YqfC is a sporulation protein from Eubacteriales, and the sequence used here may represent a single domain of it.

Target: MTELLYEIQMHTLIGIKYGSMYAKILDDEVKGIMNLMKQSTSFYGKINKNGDCEIQGQIISLTKTIPYQAIGKIKKETVELDMHTNQGEFHIAGKGTQNEKILQLYC

The site combined hydrophobic residues on strands with loops bearing exposed nonpolar side chains, hydroxyl groups and lysines. The binder was a helical miniprotein of 68 residues.

Starting binder: NESAAELRRRVRRIRAAEIREVIRRGAALTPEEEREYRAFFERNGNDLLFDMMMQDLEDVAEARRARQ

Folding the sequences together gives this model.
Amino acid sequence: MTELLYEIQMHTLIGIKYGSMYAKILDDEVKGIMNLMKQSTSFYGKINKNGDCEIQGQIISLTKTIPYQAIGKIKKETVELDMHTNQGEFHIAGKGTQNEKILQLYC
Amino acid sequence: NESAAELRRRVRRIRAAEIREVIRRGAALTPEEEREYRAFFERNGNDLLFDMMMQDLEDVAEARRARQ
Repeated sequence: MTELLYEIQMHTLIGIKYGSMYAKILDDEVKGIMNLMKQSTSFYGKINKNGDCEIQGQIISLTKTIPYQAIGKIKKETVELDMHTNQGEFHIAGKGTQNEKILQLYC
Repeated sequence: NESAAELRRRVRRIRAAEIREVIRRGAALTPEEEREYRAFFERNGNDLLFDMMMQDLEDVAEARRARQ
């Protein structure tokens, strides 16, 4: 079982949203939590030995909860996800971190 | 000449840049401006982006109030 922590950026048409991501990988399964836009949401999906993944979760904003499916790579040092929703596509890029303040969000 | 699809993409980029500048300045929107931006995002099926814009403006306003 592998646990990974990232500082992430979600690229939108109107700017970059900053957050963090925690992922737990066991065999071909990945699950975790994203913190974006002051909301904490869970995700789950499949991952292979090369880090190629397909995950599902939700984006929460002021008035909306929007399901998404994301495809990309979760690796030790980086994460890259293309998030697909009925409201558009968003790219997530992140870097691995061991920052104690970020780690505390996922205790 | 620019295709129709290329024009739509360019107009969208221009509009997005305007929105980013509004957020950077933290200016309150008039009711007319809010309706115009909401209509723009609704036409593009993008209510989530409108929510993000409104949250960003509120965050700036909160930060300004906290300094006082």

At the outset, binder helix 1 lay against target L13 and I14. Helix 3 supplied most of the interface, placing L48 among target I59, I66 and F90 and pairing its acidic residues with target K17, K38 and K64. None of these binders was made or assayed, so all structures and binding effects are predictions.

## Round 1: positions 12 and 47

With R12L in helix 1 and D47G at the start of helix 3, computed binding went up sharply, and this design became the current lead. Leucine packed on target L13 as arginine had, but offered that nonpolar surface an uncharged partner. Glycine kept the backbone hydrogen bond to target Q87 and gave up the salt bridge to target K64, which binder E42 took over. Binder L49 and M53 also reached target I14. Either substitution could have driven the gain.

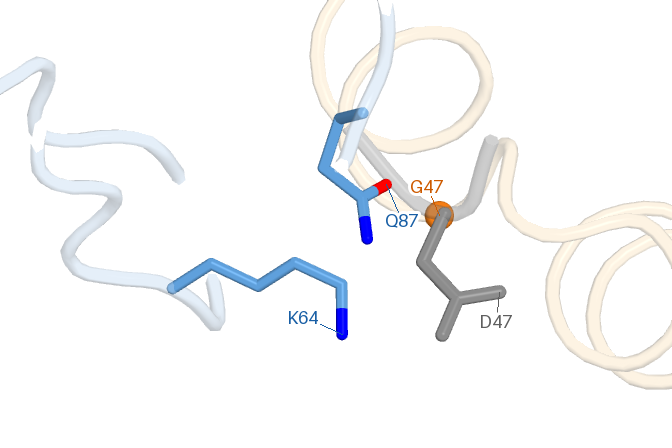
D47G near target K64 and Q87, with the old side chain in gray, the new one in orange and target residues in blue. In every panel, a dashed line is a polar contact in that particular model; the description keeps to bonds found in a majority of the models.

## Round 2: positions 46 and 54

N46V, in the loop before helix 3, and M54K, within that helix, together ranked higher and were both kept. Position 46 only grazed target Q87 with either side chain. K54 lay against target L62, which methionine had hardly reached, plausibly using the aliphatic stretch of lysine while leaving its charge in water. Binder L49 also gained contact with target F90.

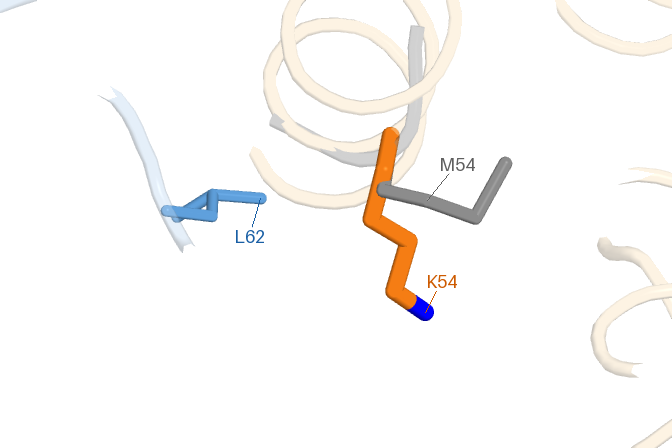
M54K beside target L62.

## Round 3: positions 42 and 48

E42Q in helix 2 with L48S in helix 3 was computed to be strongly unfavorable. Glutamine lost the salt bridge to target K64. Serine touched target I66 but no longer reached I59 or F90, and binder D51 lost hydrogen bonds to the target's S61 and T63 backbone. A small polar residue probably left the hydrophobic pocket underfilled.

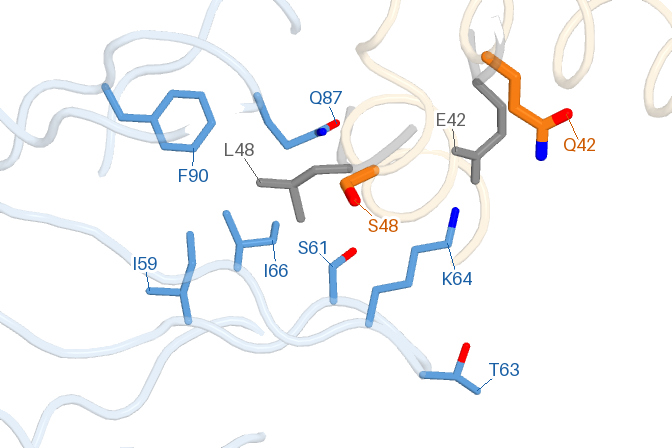
L48S and E42Q with target I59, K64, I66 and F90.

## Round 4: positions 20 and 48

The design carrying R20F in helix 1 and L48W was predicted to bind much more weakly. Phenylalanine stayed on target I14, like arginine. Tryptophan spread onto target M10, T12, M37 and I66 but left I59, while binder L49 came off target F90 and binder M52 off target I14. The bulky ring may have disturbed its neighbors' seating, although R20F could share the blame.

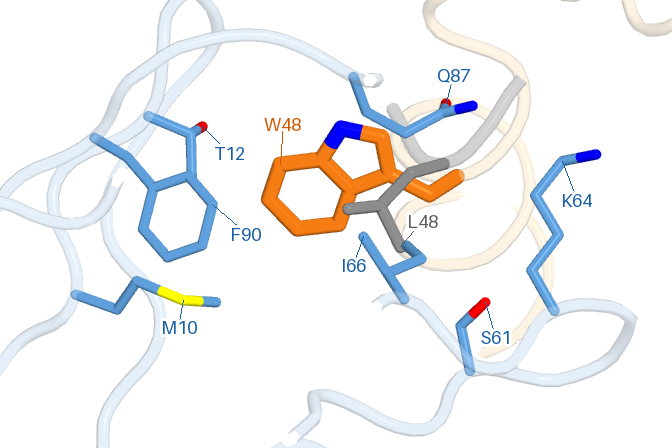
L48W among target M10, T12, I66 and F90.

## Round 5: positions 16 and 49

Computed binding fell steeply with A16V in helix 1 and L49R in helix 3. Valine retained alanine's contact with target I14. L49 had bridged target L13, I14 and F90, whereas arginine kept only I14, so a charge seemed poorly suited to this nonpolar patch.

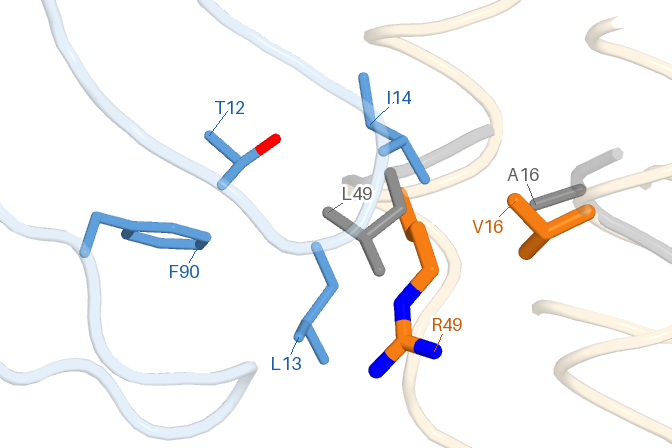
L49R and A16V near target L13, I14 and F90.

## Round 6: positions 49 and 52

L49D/M52A, both in helix 3, ranked far lower, and the complex could not be modelled reliably. In the current lead, L49 covered the target's L13 patch and M52 stretched across target M10, T12, I14, K17 and M37. Charging one and shortening the other presumably removed much of the hydrophobic core of the interface.

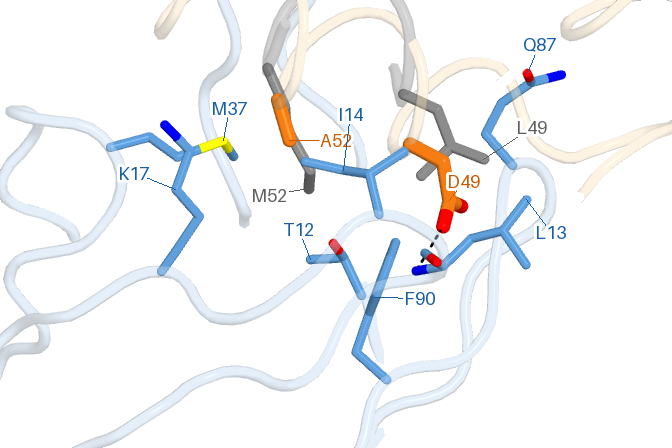
M52A and L49D with target T12, L13, I14, K17 and M37.

## Round 7: positions 19 and 55

I19A in helix 1 with Q55E in helix 3 was computed to be favorable, and both were carried forward. I19 had no persistent target contact by this stage, and alanine only brushed target I14. Q55 had rested on target L62; glutamate instead formed salt bridges with target K17 and K38 and packed on M37. Matching those lysines is the likeliest explanation, though the substitutions were not separated.

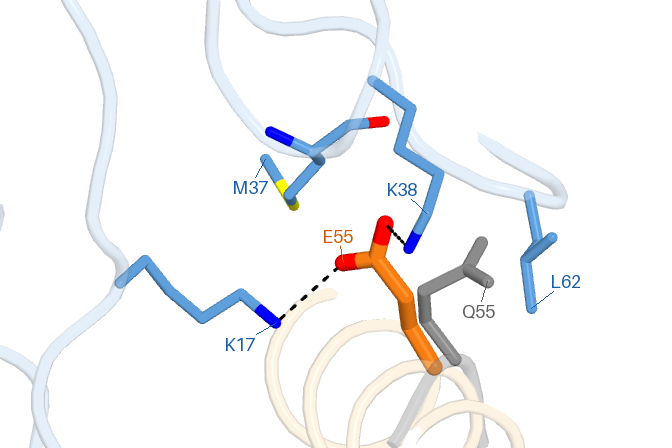
Q55E with target K17, M37, K38 and L62.

## Round 8: positions 46 and 48

Combining V46N with L48W sent computed binding down by a wide margin. The restored loop asparagine skimmed target Q87, as valine had. Tryptophan kept leucine's partners and added target M37, S61 and I66, but binder R20 lost its packing on target L13 and binder K54 on target L62. As in round 4, extra contact here came with losses elsewhere, suggesting that the ring was too large.

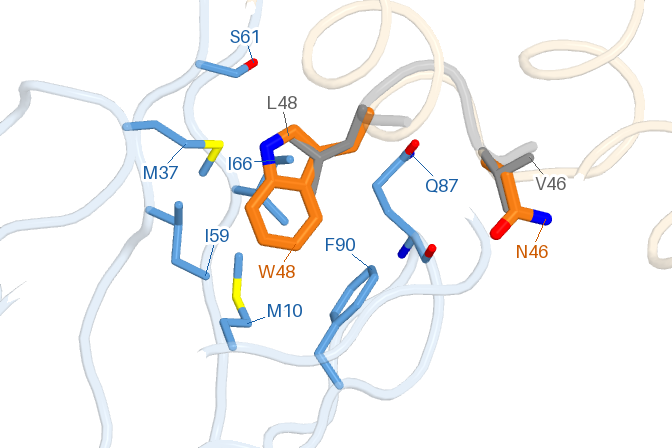
L48W and V46N with target M37, I59, I66, Q87 and F90.

## Round 9: positions 19 and 42

A19V/E42R ranked well below the current lead. Valine in helix 1 lost alanine's marginal touch on target I14, and binder L12, A16 and R20 all stopped packing on target L13. In helix 2, arginine replaced the salt bridge to target K64 with a close approach of like charges, so repulsion may have contributed.

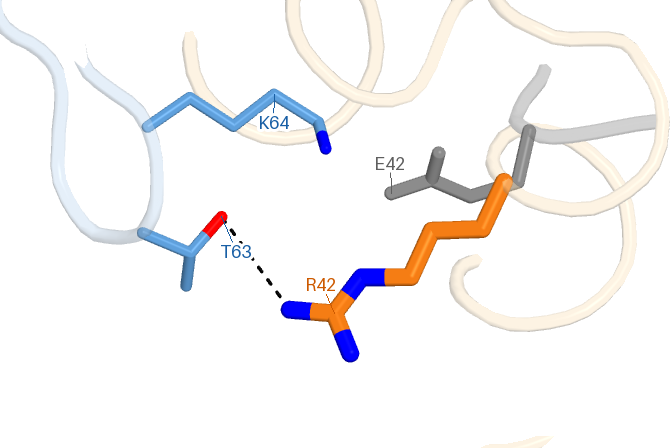
E42R near target T63 and K64.

## Round 10: positions 12 and 48

L12V/L48I was predicted to bind more tightly and became the current lead. Valine in helix 1 made lighter contact with target L13 than leucine had. Isoleucine kept target I59 and Q87 and exchanged F90 for S61 and I66, while binder L49 and M52 regained target I14. A differently branched side chain of the same size may have let helix 3 settle better.

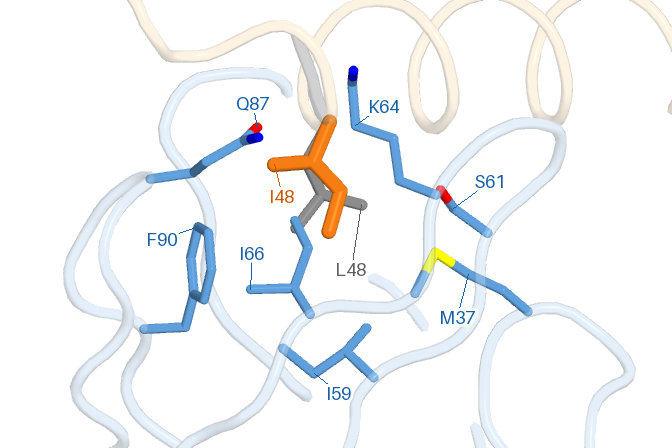
L48I among target I59, S61, I66, Q87 and F90.

## Round 11: positions 12 and 51

V12Y in helix 1 with D51V in helix 3 proved highly unfavorable in the calculation, which gave no trustworthy binding mode. D51 had hydrogen bonded to target S61 and T63, including the T63 backbone, a role that valine's side chain cannot fill. Tyrosine also added bulk where V12 had just touched target L13, and either change might have mattered.

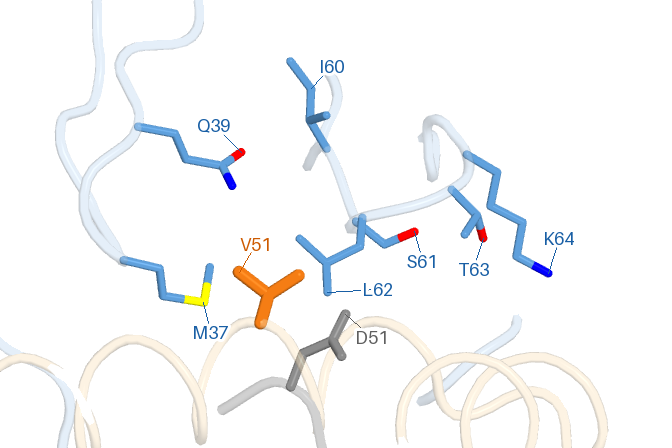
D51V beside target S61, L62 and T63.

## Round 12: positions 16 and 38

Computed binding went down with A16L in helix 1 and R38K in helix 2. Leucine packed on target L13 as alanine had, but binder R20 lost its packing there and binder M52 left target I14. Lysine gave up arginine's faint contact with target T63. The larger residue at 16 may have crowded the target loop.

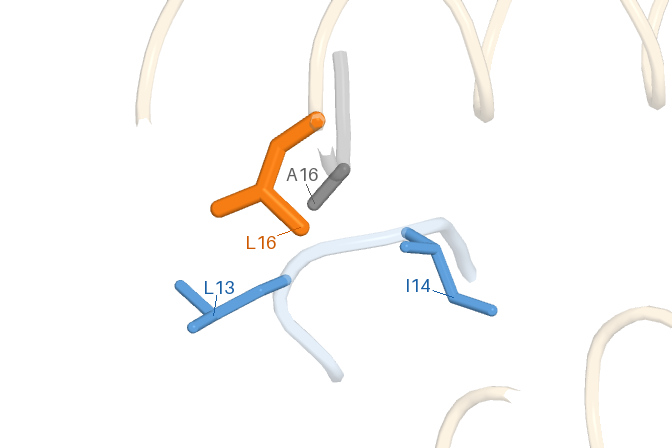
A16L next to target L13 and I14.

## Round 13: positions 42 and 49

The E42K/L49P design ranked much lower, with no dependable model of the complex. Lysine reversed the helix 2 charge that had paired with target K64. Proline replaced the leucine covering target L13 and I14 and, lacking an amide hydrogen, may also have altered the start of helix 3.

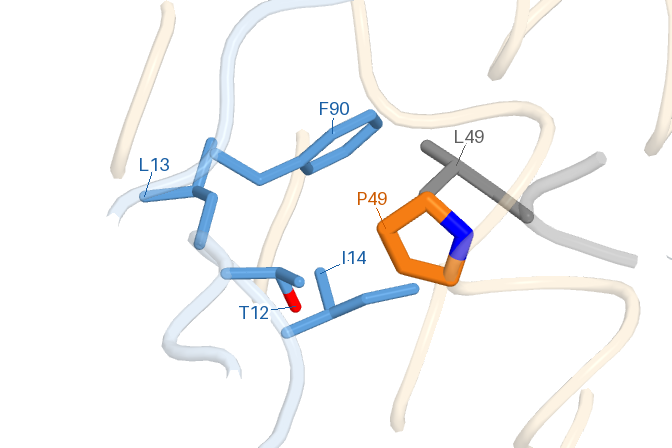
L49P near target T12, L13, I14 and F90.

## Round 14: positions 16 and 20

With A16F/R20L, both in helix 1, predicted binding was far weaker. Phenylalanine contacted target I14, whereas alanine had sat on L13. R20 had packed on both and hydrogen bonded to the L13 backbone, but leucine made no lasting contact. This face seemed to prefer a small residue at 16 and a long, flexible one at 20.

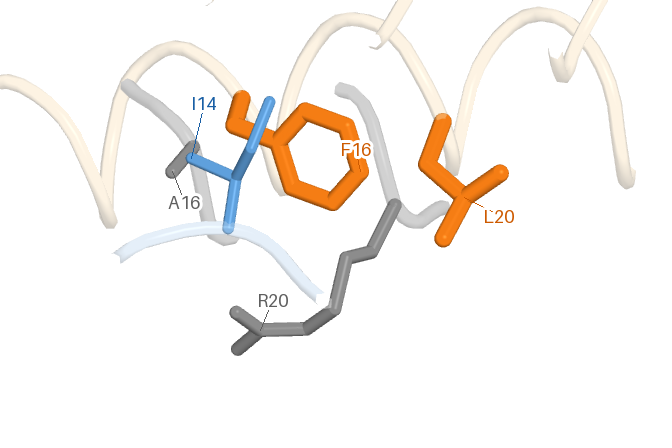
R20L and A16F near target I14, with the old binder superimposed on the new pose.

## Round 15: positions 42 and 54

E42A/K54E left computed binding essentially unchanged, and the current lead stayed. Alanine in helix 2 abandoned the salt bridge to target K64, and glutamate in helix 3 barely reached target L62, where lysine had packed. Unless the effects cancelled, neither contact was essential. The declines in rounds 3, 9 and 13 therefore probably owed more to the accompanying substitutions or to an introduced positive charge than to the missing salt bridge.

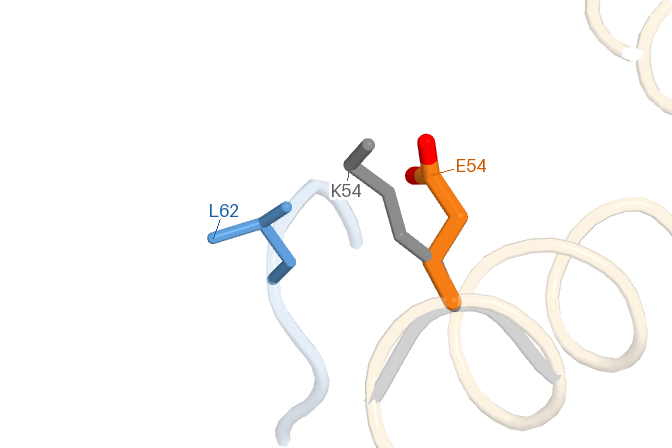
K54E beside target L62.

## Round 16: positions 20 and 51

R20K/D51N ranked about level with the current lead and was not adopted. Lysine in helix 1 kept target I14 but lost L13. Asparagine in helix 3 traded aspartate's hydrogen bonds to target S61 and T63 for one to the S61 backbone, and still packed on S61 and L62. Set against round 11, this suggested that polarity at 51 mattered more than charge.

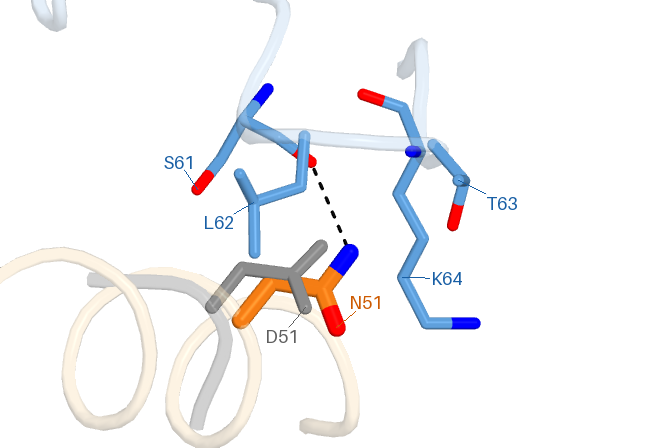
D51N with target S61, L62, T63 and K64.

## Round 17: positions 12 and 59

V12F in helix 1 with D59E in helix 3 was computed to be unfavorable. Phenylalanine packed more fully than valine on target L13, but binder A16 lost that contact. Glutamate preserved aspartate's salt bridge to target K38, while binder E55 lost its own. Each larger side chain may simply have displaced a neighbor.

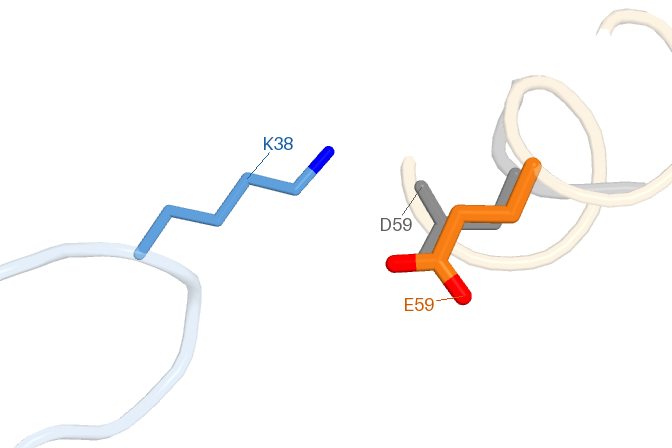
D59E beside target K38.

## What the target wants from a binder

The best design came from round 10 and carried R12V/I19A/N46V/D47G/L48I/M54K/Q55E. It ranked far above the start, with a confidently predicted interface.

Final binder: NESAAELRRRVVRIRAAEAREVIRRGAALTPEEEREYRAFFERNGVGILFDMMKEDLEDVAEARRARQ

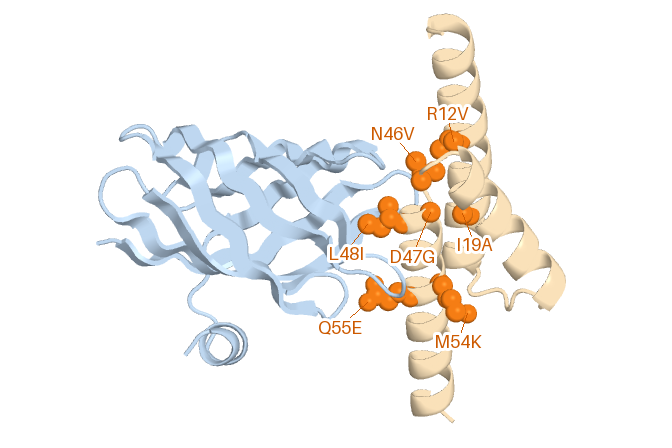
The final complex, with the target in pale blue, the binder in pale orange and side chains that differ from the start as orange spheres.

Because substitutions came in pairs, individual preferences remain inferences. The predictions favored a hydrophobic core on binder helix 3: isoleucine or leucine at 48 against target I59 and I66, leucine at 49 on target L13 and I14, and methionine at 52 spanning target T12, M37 and F90. Around it, they favored backbone hydrogen bonds from 47 and 48 to target Q87, aspartate or asparagine at 51 for the target's S61 loop, and acidic residues at 55, 56 and 59 facing target K17 and K38. On helix 1, the preferred pattern was a modest aliphatic residue at 12, alanine at 16 and 19, and arginine or lysine at 20.

Designs ranked lower with serine or tryptophan at 48, a charge or proline at 49, alanine at 52, valine at 51, aromatics at 12, larger residues at 16, hydrophobic replacements at 20, or a positive charge at 42 beside target K64.